Biochemist: The target is WhiA, a putative sporulation transcription regulator from Actinomycetes, possibly just one domain: MQRALEILGDDVPDHLRVAGDLRMAHKQASLEELGALAQPPMTKDAVAGRIRRLLAMADKRAGELGVPDTEAVISADLLDD

The starting antibody Fv, numbered sequentially along each chain, is: VH: QVQLVQSGAEVKKPGSSVKVSCKASGGILSRFTISWVRQAPGQGLEWMGWIISSLDKTNYAQKFQGRVIITADESSNTAYMELNSLKSEDTAVYYCAKVKRNYDSDEPTTFQIILDIWGQGTMVTVSS VL: DIVLTQTPLSLPVSLGDQASISCRSSQSLLDSDGDNALHWYLQKPGQSPKLLIYKASNRESGVPDRFSGSGSGTDFTLKISRVEAEDLGVYFCSQSISWSSLTFGAGTKLELK

Here is the predicted structure of the unmutated complex.
Amino acid sequence: MQRALEILGDDVPDHLRVAGDLRMAHKQASLEELGALAQPPMTKDAVAGRIRRLLAMADKRAGELGVPDTEAVISADLLDD
Amino acid sequence: QVQLVQSGAEVKKPGSSVKVSCKASGGILSRFTISWVRQAPGQGLEWMGWIISSLDKTNYAQKFQGRVIITADESSNTAYMELNSLKSEDTAVYYCAKVKRNYDSDEPTTFQIILDIWGQGTMVTVSS
Amino acid sequence: DIVLTQTPLSLPVSLGDQASISCRSSQSLLDSDGDNALHWYLQKPGQSPKLLIYKASNRESGVPDRFSGSGSGTDFTLKISRVEAEDLGVYFCSQSISWSSLTFGAGTKLELK
């Protein structure tokens, strides 16, 4: 997640950025726990969808810029579901 | 609400160097791209390069390769442009500018350099 | 390098006139998303440039609706439906089809007759 935020900075929809920031603030939380912490609260599937979209946007940008993408850092939070 | 404030005017001799600063406020420098553009008196705009400080990535216009160094200091929220081996032809106003956010809803889009916020400019005069 | 050719270089007008400025690119500016990588800036006397139009036809926030951009590929036009005094200055087109290189047109000076 940290790599995705470094690649995109503020060049991402606010709701996706917020989901990324929430994961960084609660690195050990389950997706269900993250959903409960969101404002407004959301389901684990909604949080997972936002995280996946954020990573996909970051990977496209990394490819364009010729820099390491999010695959340089394995994210276990997406694999748990 | 992002603002870019540049350092003051400078007078330099040929062969010397200049380092212009660009301080961001209302935003975090490491979260956007800064581009540098210059304008000689009575002339058009000329792109020099950009930096994405979070990635430690710079890109320079071919004309300035080897003479320009663009850096950022995240702790002071300030970008810098250094131009070396100055000539009288380098007399210009130097601008920093922020690259506009570039997405379409939740769809990834092609990265484009669109300069939405500009600093006030820094006059650099190179004379003997 | 991609060359942008602006015409005219000087455009004398009376207030209330319609103004039209052309920018022609040496290569297509249509990107892989179907967006045109062609942008318009206004530099008023003694000021920094300001973004007016991005991706050929999108007005930046705060830009009056009397400004409109059109065109695709290689031929682009900026129109001002009714010129006001605050519109005077130099208009530049810019291309960003590749993130690794930017170029600007030479500018069009909009000035009173």

How does it sit?

Structural biologist: Heavy-chain CDR-H3 spans the target's acidic D10–D14 stretch and the helix carrying K60, R61, E64 and L65. CDR-H2 meets target E6, I7 and L65, while light-chain W99 touches target E64 and L65. All structures and binding effects here are predictions, not experimental findings.

Biochemist: What about heavy-chain I52->G, S54->A, D106->E and F111->N?

Structural biologist: I52 touches target L65, S54 bonds to E6, D106 bonds to H15 and R53, and F111 covers R61 and L65. Predicted binding is far weaker. No reliable pose emerges, so the cause is unclear.

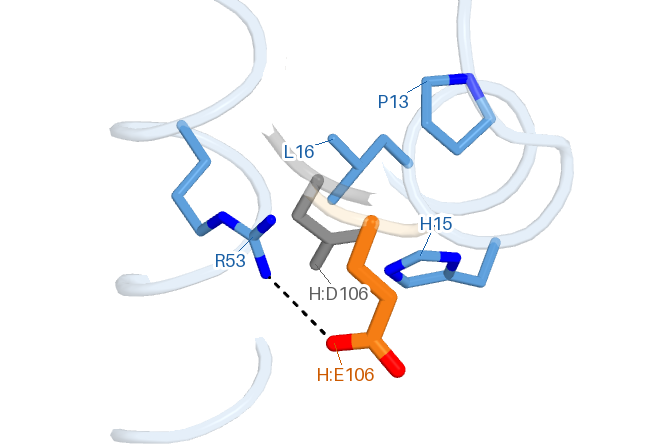
Heavy-chain D106->E near target H15, L16 and R53, with the old side chain gray, the new orange and the target blue. The close-ups each come from a single predicted structure, whose polar contacts are dashed; the text follows the consensus of the predictions, so the two can differ.

Biochemist: And heavy-chain K57->L, Y103->T, F111->L and Q112->F?

Structural biologist: K57 bonds to target L65's backbone, Y103 lies over D11–P13, F111 covers R61 and L65, and Q112 has no stable contact. The mutant ranks lower. Leucine cannot make K57's hydrogen bond, and position 111 loses target L65; both may contribute.

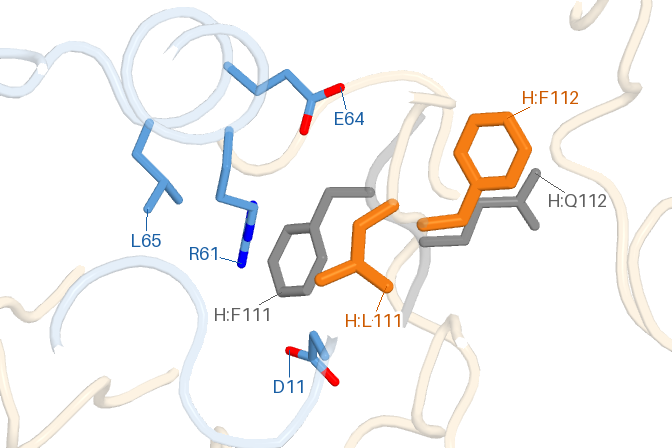
Heavy-chain F111->L and Q112->F with target D11, R61, E64 and L65.

Biochemist: Suppose heavy-chain Y103->T and F111->L come with T109->S and I113->M?

Structural biologist: T109 grazes target K60, R61 and E64; I113 has no lasting contact. This comes out behind in the prediction. T103 hydrogen-bonds to target D11, but heavy-chain L111 and K57 both lose L65, perhaps outweighing that gain.

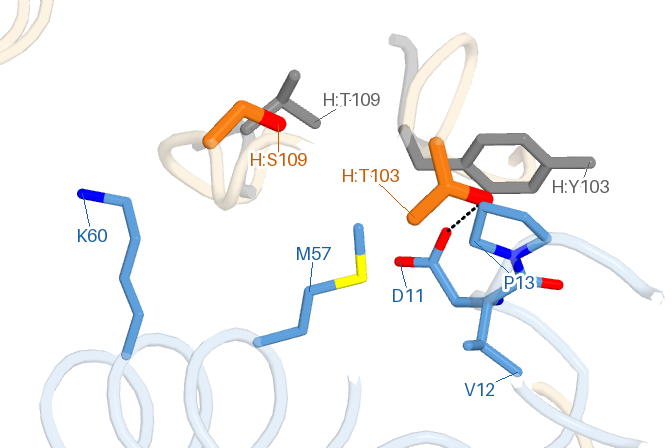
Heavy-chain Y103->T and T109->S with target D11–P13, M57 and K60.

Biochemist: How about heavy-chain V99->R, P108->Y and F111->L, plus light-chain W99->K?

Structural biologist: V99 has no stable contact, P108 rests on target M57 and K60, and F111 and W99 share E64 and L65. The combination is predicted to boost binding and becomes the template. Heavy-chain R99 forms salt bridges with target D10 and D11, light-chain K99 pairs with E64, and heavy-chain Y108 hydrogen-bonds to R61 and E64. Charge matching plausibly helps, though no substitution is isolated.

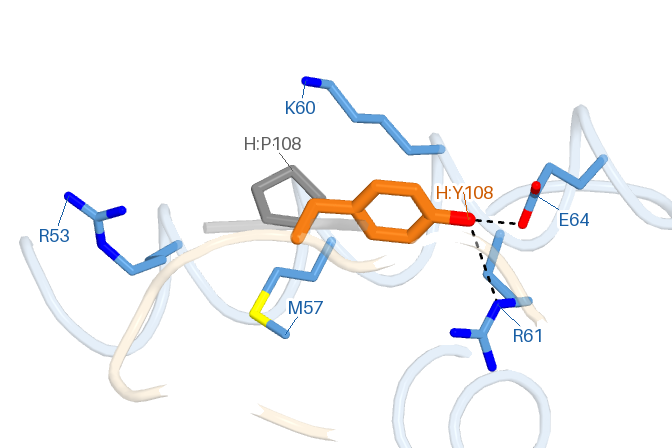
Heavy-chain P108->Y with target M57, K60, R61 and E64.

Biochemist: From there, heavy-chain R31->Y, L55->F, R99->Y and T109->P?

Structural biologist: R31 contacts target G9 and D10, L55 touches E6 and I7, R99 pairs with D10 and D11, and T109's backbone bonds to R61. The mutant ranks far lower. There is no trustworthy pose, but removing positive charge beside the aspartates could be costly.

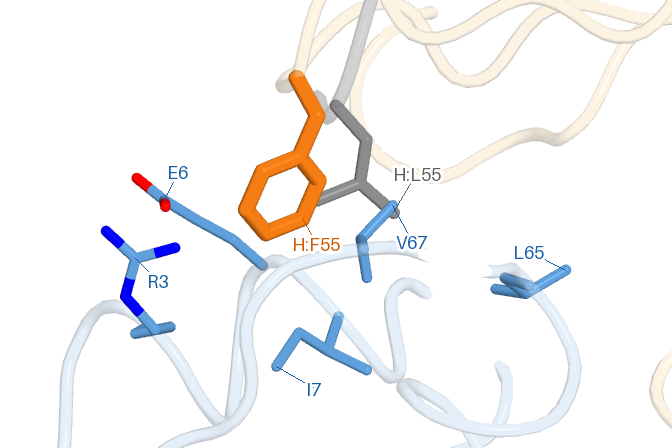
Heavy-chain L55->F near target E6, I7, L65 and V67.

Biochemist: What of heavy-chain R99->K, Y108->P, T109->N and L111->F?

Structural biologist: R99 holds target D10 and D11, Y108 spans M57 to E64, T109 bonds to R61, and L111 contacts R61 and E64. Predicted binding is stronger, making this the template. Heavy-chain K99 keeps target D11, P108 sits against A56, M57 and K60, N109 bonds to K60 and R61, and F111 regains L65. A snugger fit along the helix may explain it.

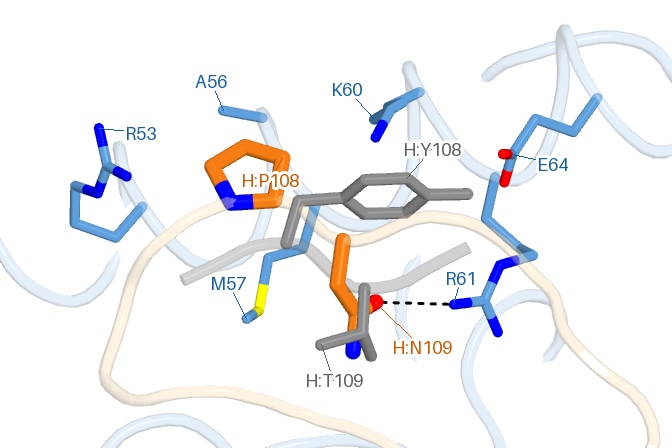
Heavy-chain Y108->P and T109->N with target A56, M57, K60 and R61.

Biochemist: Take heavy-chain S105->V, E107->Q, T110->N and F111->E.

Structural biologist: S105 and E107 skim target M57, T110 bonds to K60, and F111 covers R61 and L65. The mutant falls far behind in the prediction. E111 pairs with target R61 but loses L65 and lies near D11 and E64, which probably repel it. Heavy-chain D106 also loses its bond to target H15.

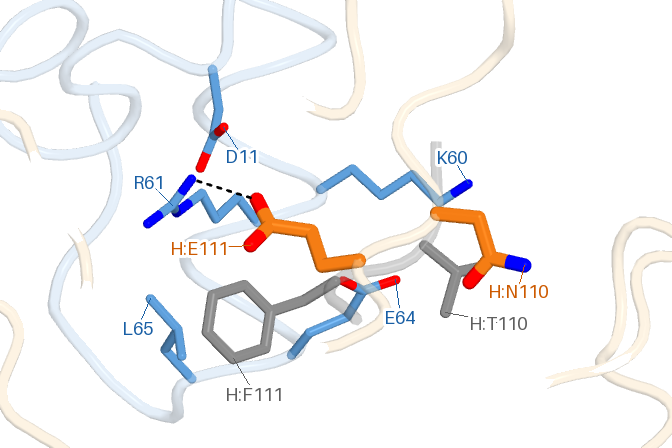
Heavy-chain F111->E and T110->N with target D11, K60, R61, E64 and L65.

Biochemist: And heavy-chain F32->I with Y103->I?

Structural biologist: F32 leans on target D10, and Y103 on V12 and P13. The pair ranks higher and becomes the template. I32 only brushes target D10, while I103 keeps V12 and P13. Isoleucine may suit that nonpolar patch, but the contacts don't explain the gain.

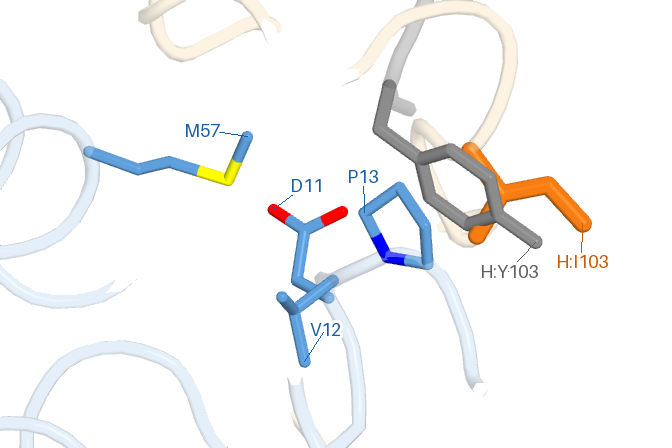
Heavy-chain Y103->I with target D11, V12 and P13.

Biochemist: What happens with heavy-chain L55->N and F111->W?

Structural biologist: L55 lies against target E6 and I7, and F111 against R61 and L65. Together they are predicted to diminish binding sharply. W111 retains phenylalanine's contacts, whereas N55 lets go of the target, so lost hydrophobic packing at 55 is the likelier cause.

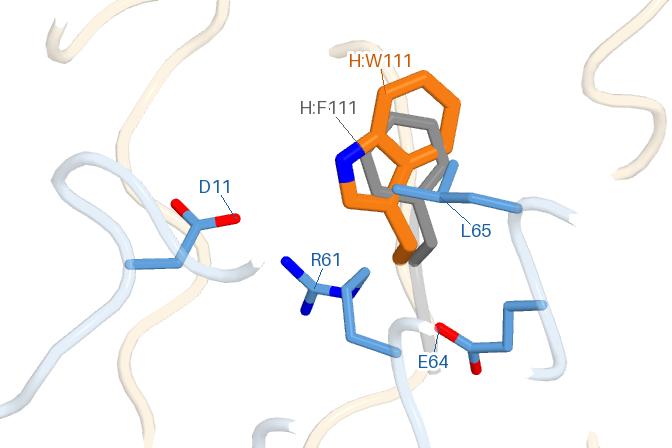
Heavy-chain F111->W with target R61, E64 and L65.

Biochemist: Heavy-chain R101->K and P108->E?

Structural biologist: R101 bonds to the backbone of target D10 and V12 and pairs with D14; P108 rests on A56, M57 and K60. Predicted binding is weaker. K101 keeps the salt bridge but loses the backbone bonds, presumably lacking arginine's branched hydrogen-bonding head. E108 finds no stable contact.

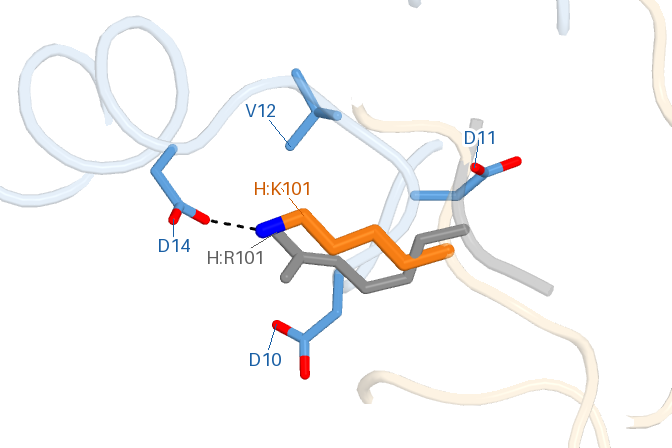
Heavy-chain R101->K with target D10, V12 and D14.

Biochemist: Consider heavy-chain I32->L, K57->R, T110->Y and F111->N.

Structural biologist: I32 grazes target D10, K57 bonds to L65, T110 skims K60, R61 and E64, and F111 covers R61 and L65. This ranks far lower. L32 and R57 behave like their predecessors. Y110 reaches target L8, D11, R61 and E64, but N111 merely brushes E64 and heavy-chain W50 loses L65. Uncovering that leucine probably hurts.

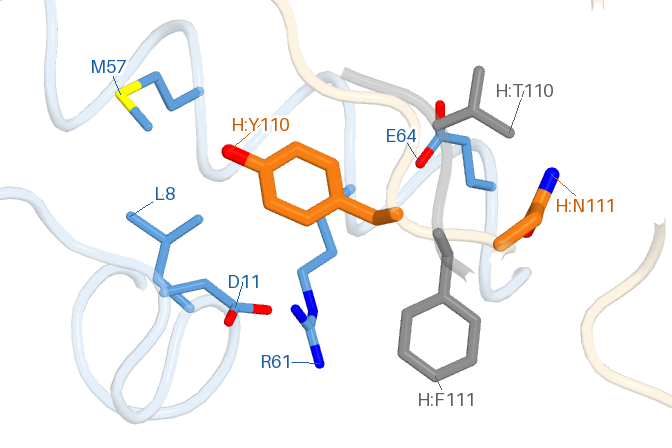
Heavy-chain T110->Y and F111->N with target L8, D11, R61 and E64, the old binder laid onto the new pose.

Biochemist: What about heavy-chain I32->V and L55->F?

Structural biologist: I32 lightly touches target D10, and L55 meets E6 and I7. The mutant comes out behind in the prediction. V32 still grazes target D10, and F55 even adds V67, so the contacts offer no explanation.

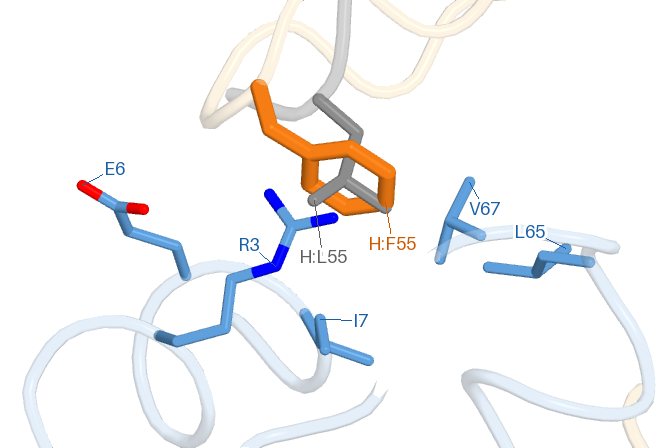
Heavy-chain L55->F with target E6, I7 and V67.

Biochemist: And heavy-chain W50->A, R101->K, I103->L and F111->N?

Structural biologist: W50 and F111 touch target L65, R101 grips D10, V12 and D14, and I103 covers V12 and P13. Predicted binding is much weaker. A50 and N111 miss target L65, K101 loses the backbone bonds, and L103 only grazes V12. Both sides of the interface seem to loosen.

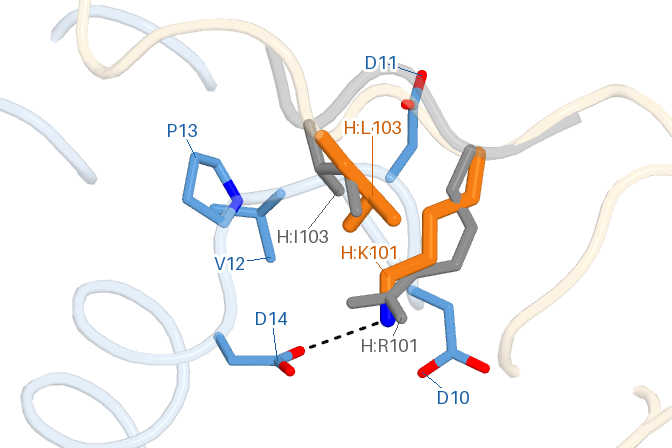
Heavy-chain R101->K and I103->L with target D10–D14.

Biochemist: How do heavy-chain N102->D, I103->Y and N109->S fare with light-chain K99->W?

Structural biologist: N102's backbone bonds to target D11, I103 covers V12 and P13, N109 bonds to R61, and light-chain K99 to E64's backbone. They rank lower. D102, Y103 and W99 keep those contacts, and W99 adds target L65, but S109 loses the R61 bond. That loss, or extra negative charge beside the acidic loop, may be responsible.

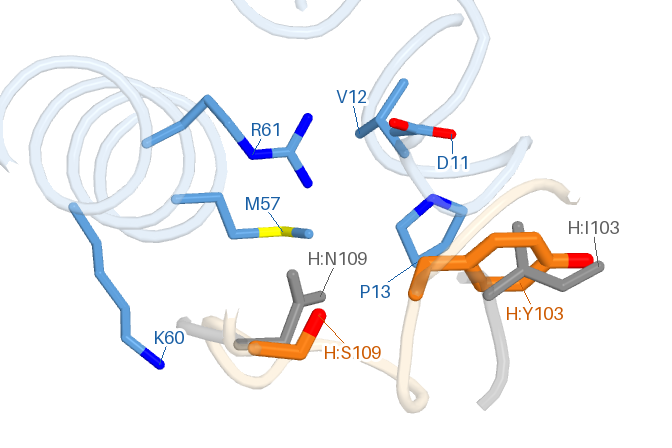
Heavy-chain I103->Y and N109->S with target V12, P13, K60 and R61.

Biochemist: And heavy-chain W50->M, I52->F, I103->W and T110->E?

Structural biologist: W50 and I52 touch target L65, I103 covers V12 and P13, and T110 skims K60, R61 and E64. The set is predicted to diminish binding greatly. W103 adds target D11, but M50 loses contact, F52 trades L65 for I7, and E110 sits near E64. Lost packing and charge repulsion probably combine.

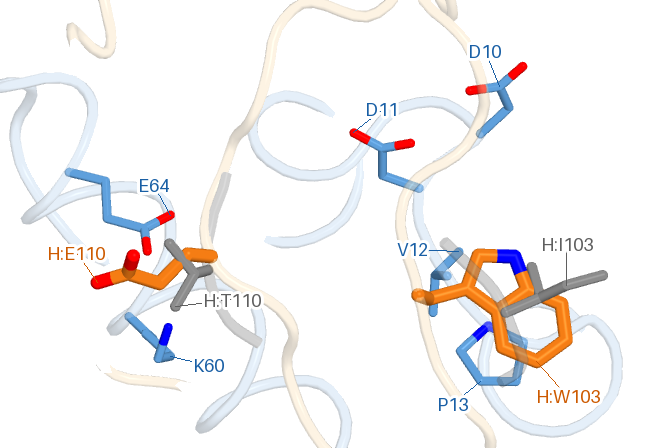
Heavy-chain I103->W and T110->E with target D11–P13, K60 and E64.

Biochemist: Which design is best overall?

Structural biologist: The template carrying heavy-chain F32->I, V99->K, Y103->I and T109->N, plus light-chain W99->K. It ranks far higher than the start, with a confidently predicted interface: VH: QVQLVQSGAEVKKPGSSVKVSCKASGGILSRITISWVRQAPGQGLEWMGWIISSLDKTNYAQKFQGRVIITADESSNTAYMELNSLKSEDTAVYYCAKKKRNIDSDEPNTFQIILDIWGQGTMVTVSS VL: DIVLTQTPLSLPVSLGDQASISCRSSQSLLDSDGDNALHWYLQKPGQSPKLLIYKASNRESGVPDRFSGSGSGTDFTLKISRVEAEDLGVYFCSQSISKSSLTFGAGTKLELK

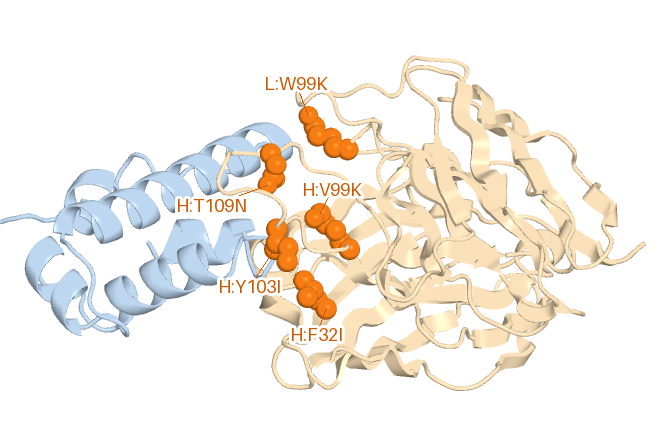
The final complex, target pale blue and binder pale orange, with side chains that differ from the start as orange spheres.

Biochemist: So what does this target want?

Structural biologist: Most substitutions come in groups, so individual preferences are inferred. The predictions favor positive charge facing the target's acidic stretch: heavy-chain K99 against D11, and R101 against D14 and the loop backbone. They favor hydrophobic cover for target L65 from heavy-chain W50, I52 and F111, with L55 on target I7, I103 on V12 and P13, and P108 on A56 and M57. Polar partners complete the fit: heavy-chain D106 for target H15 and R53, heavy-chain N109 for R61, light-chain D33 for K60 and light-chain K99 for E64's backbone.

The predictions argue against acidic side chains near target D11 or E64, asparagine at heavy-chain 55 or 111, and lysine at heavy-chain 101. Extra contacts from a bulkier side chain do not reliably improve the ranking.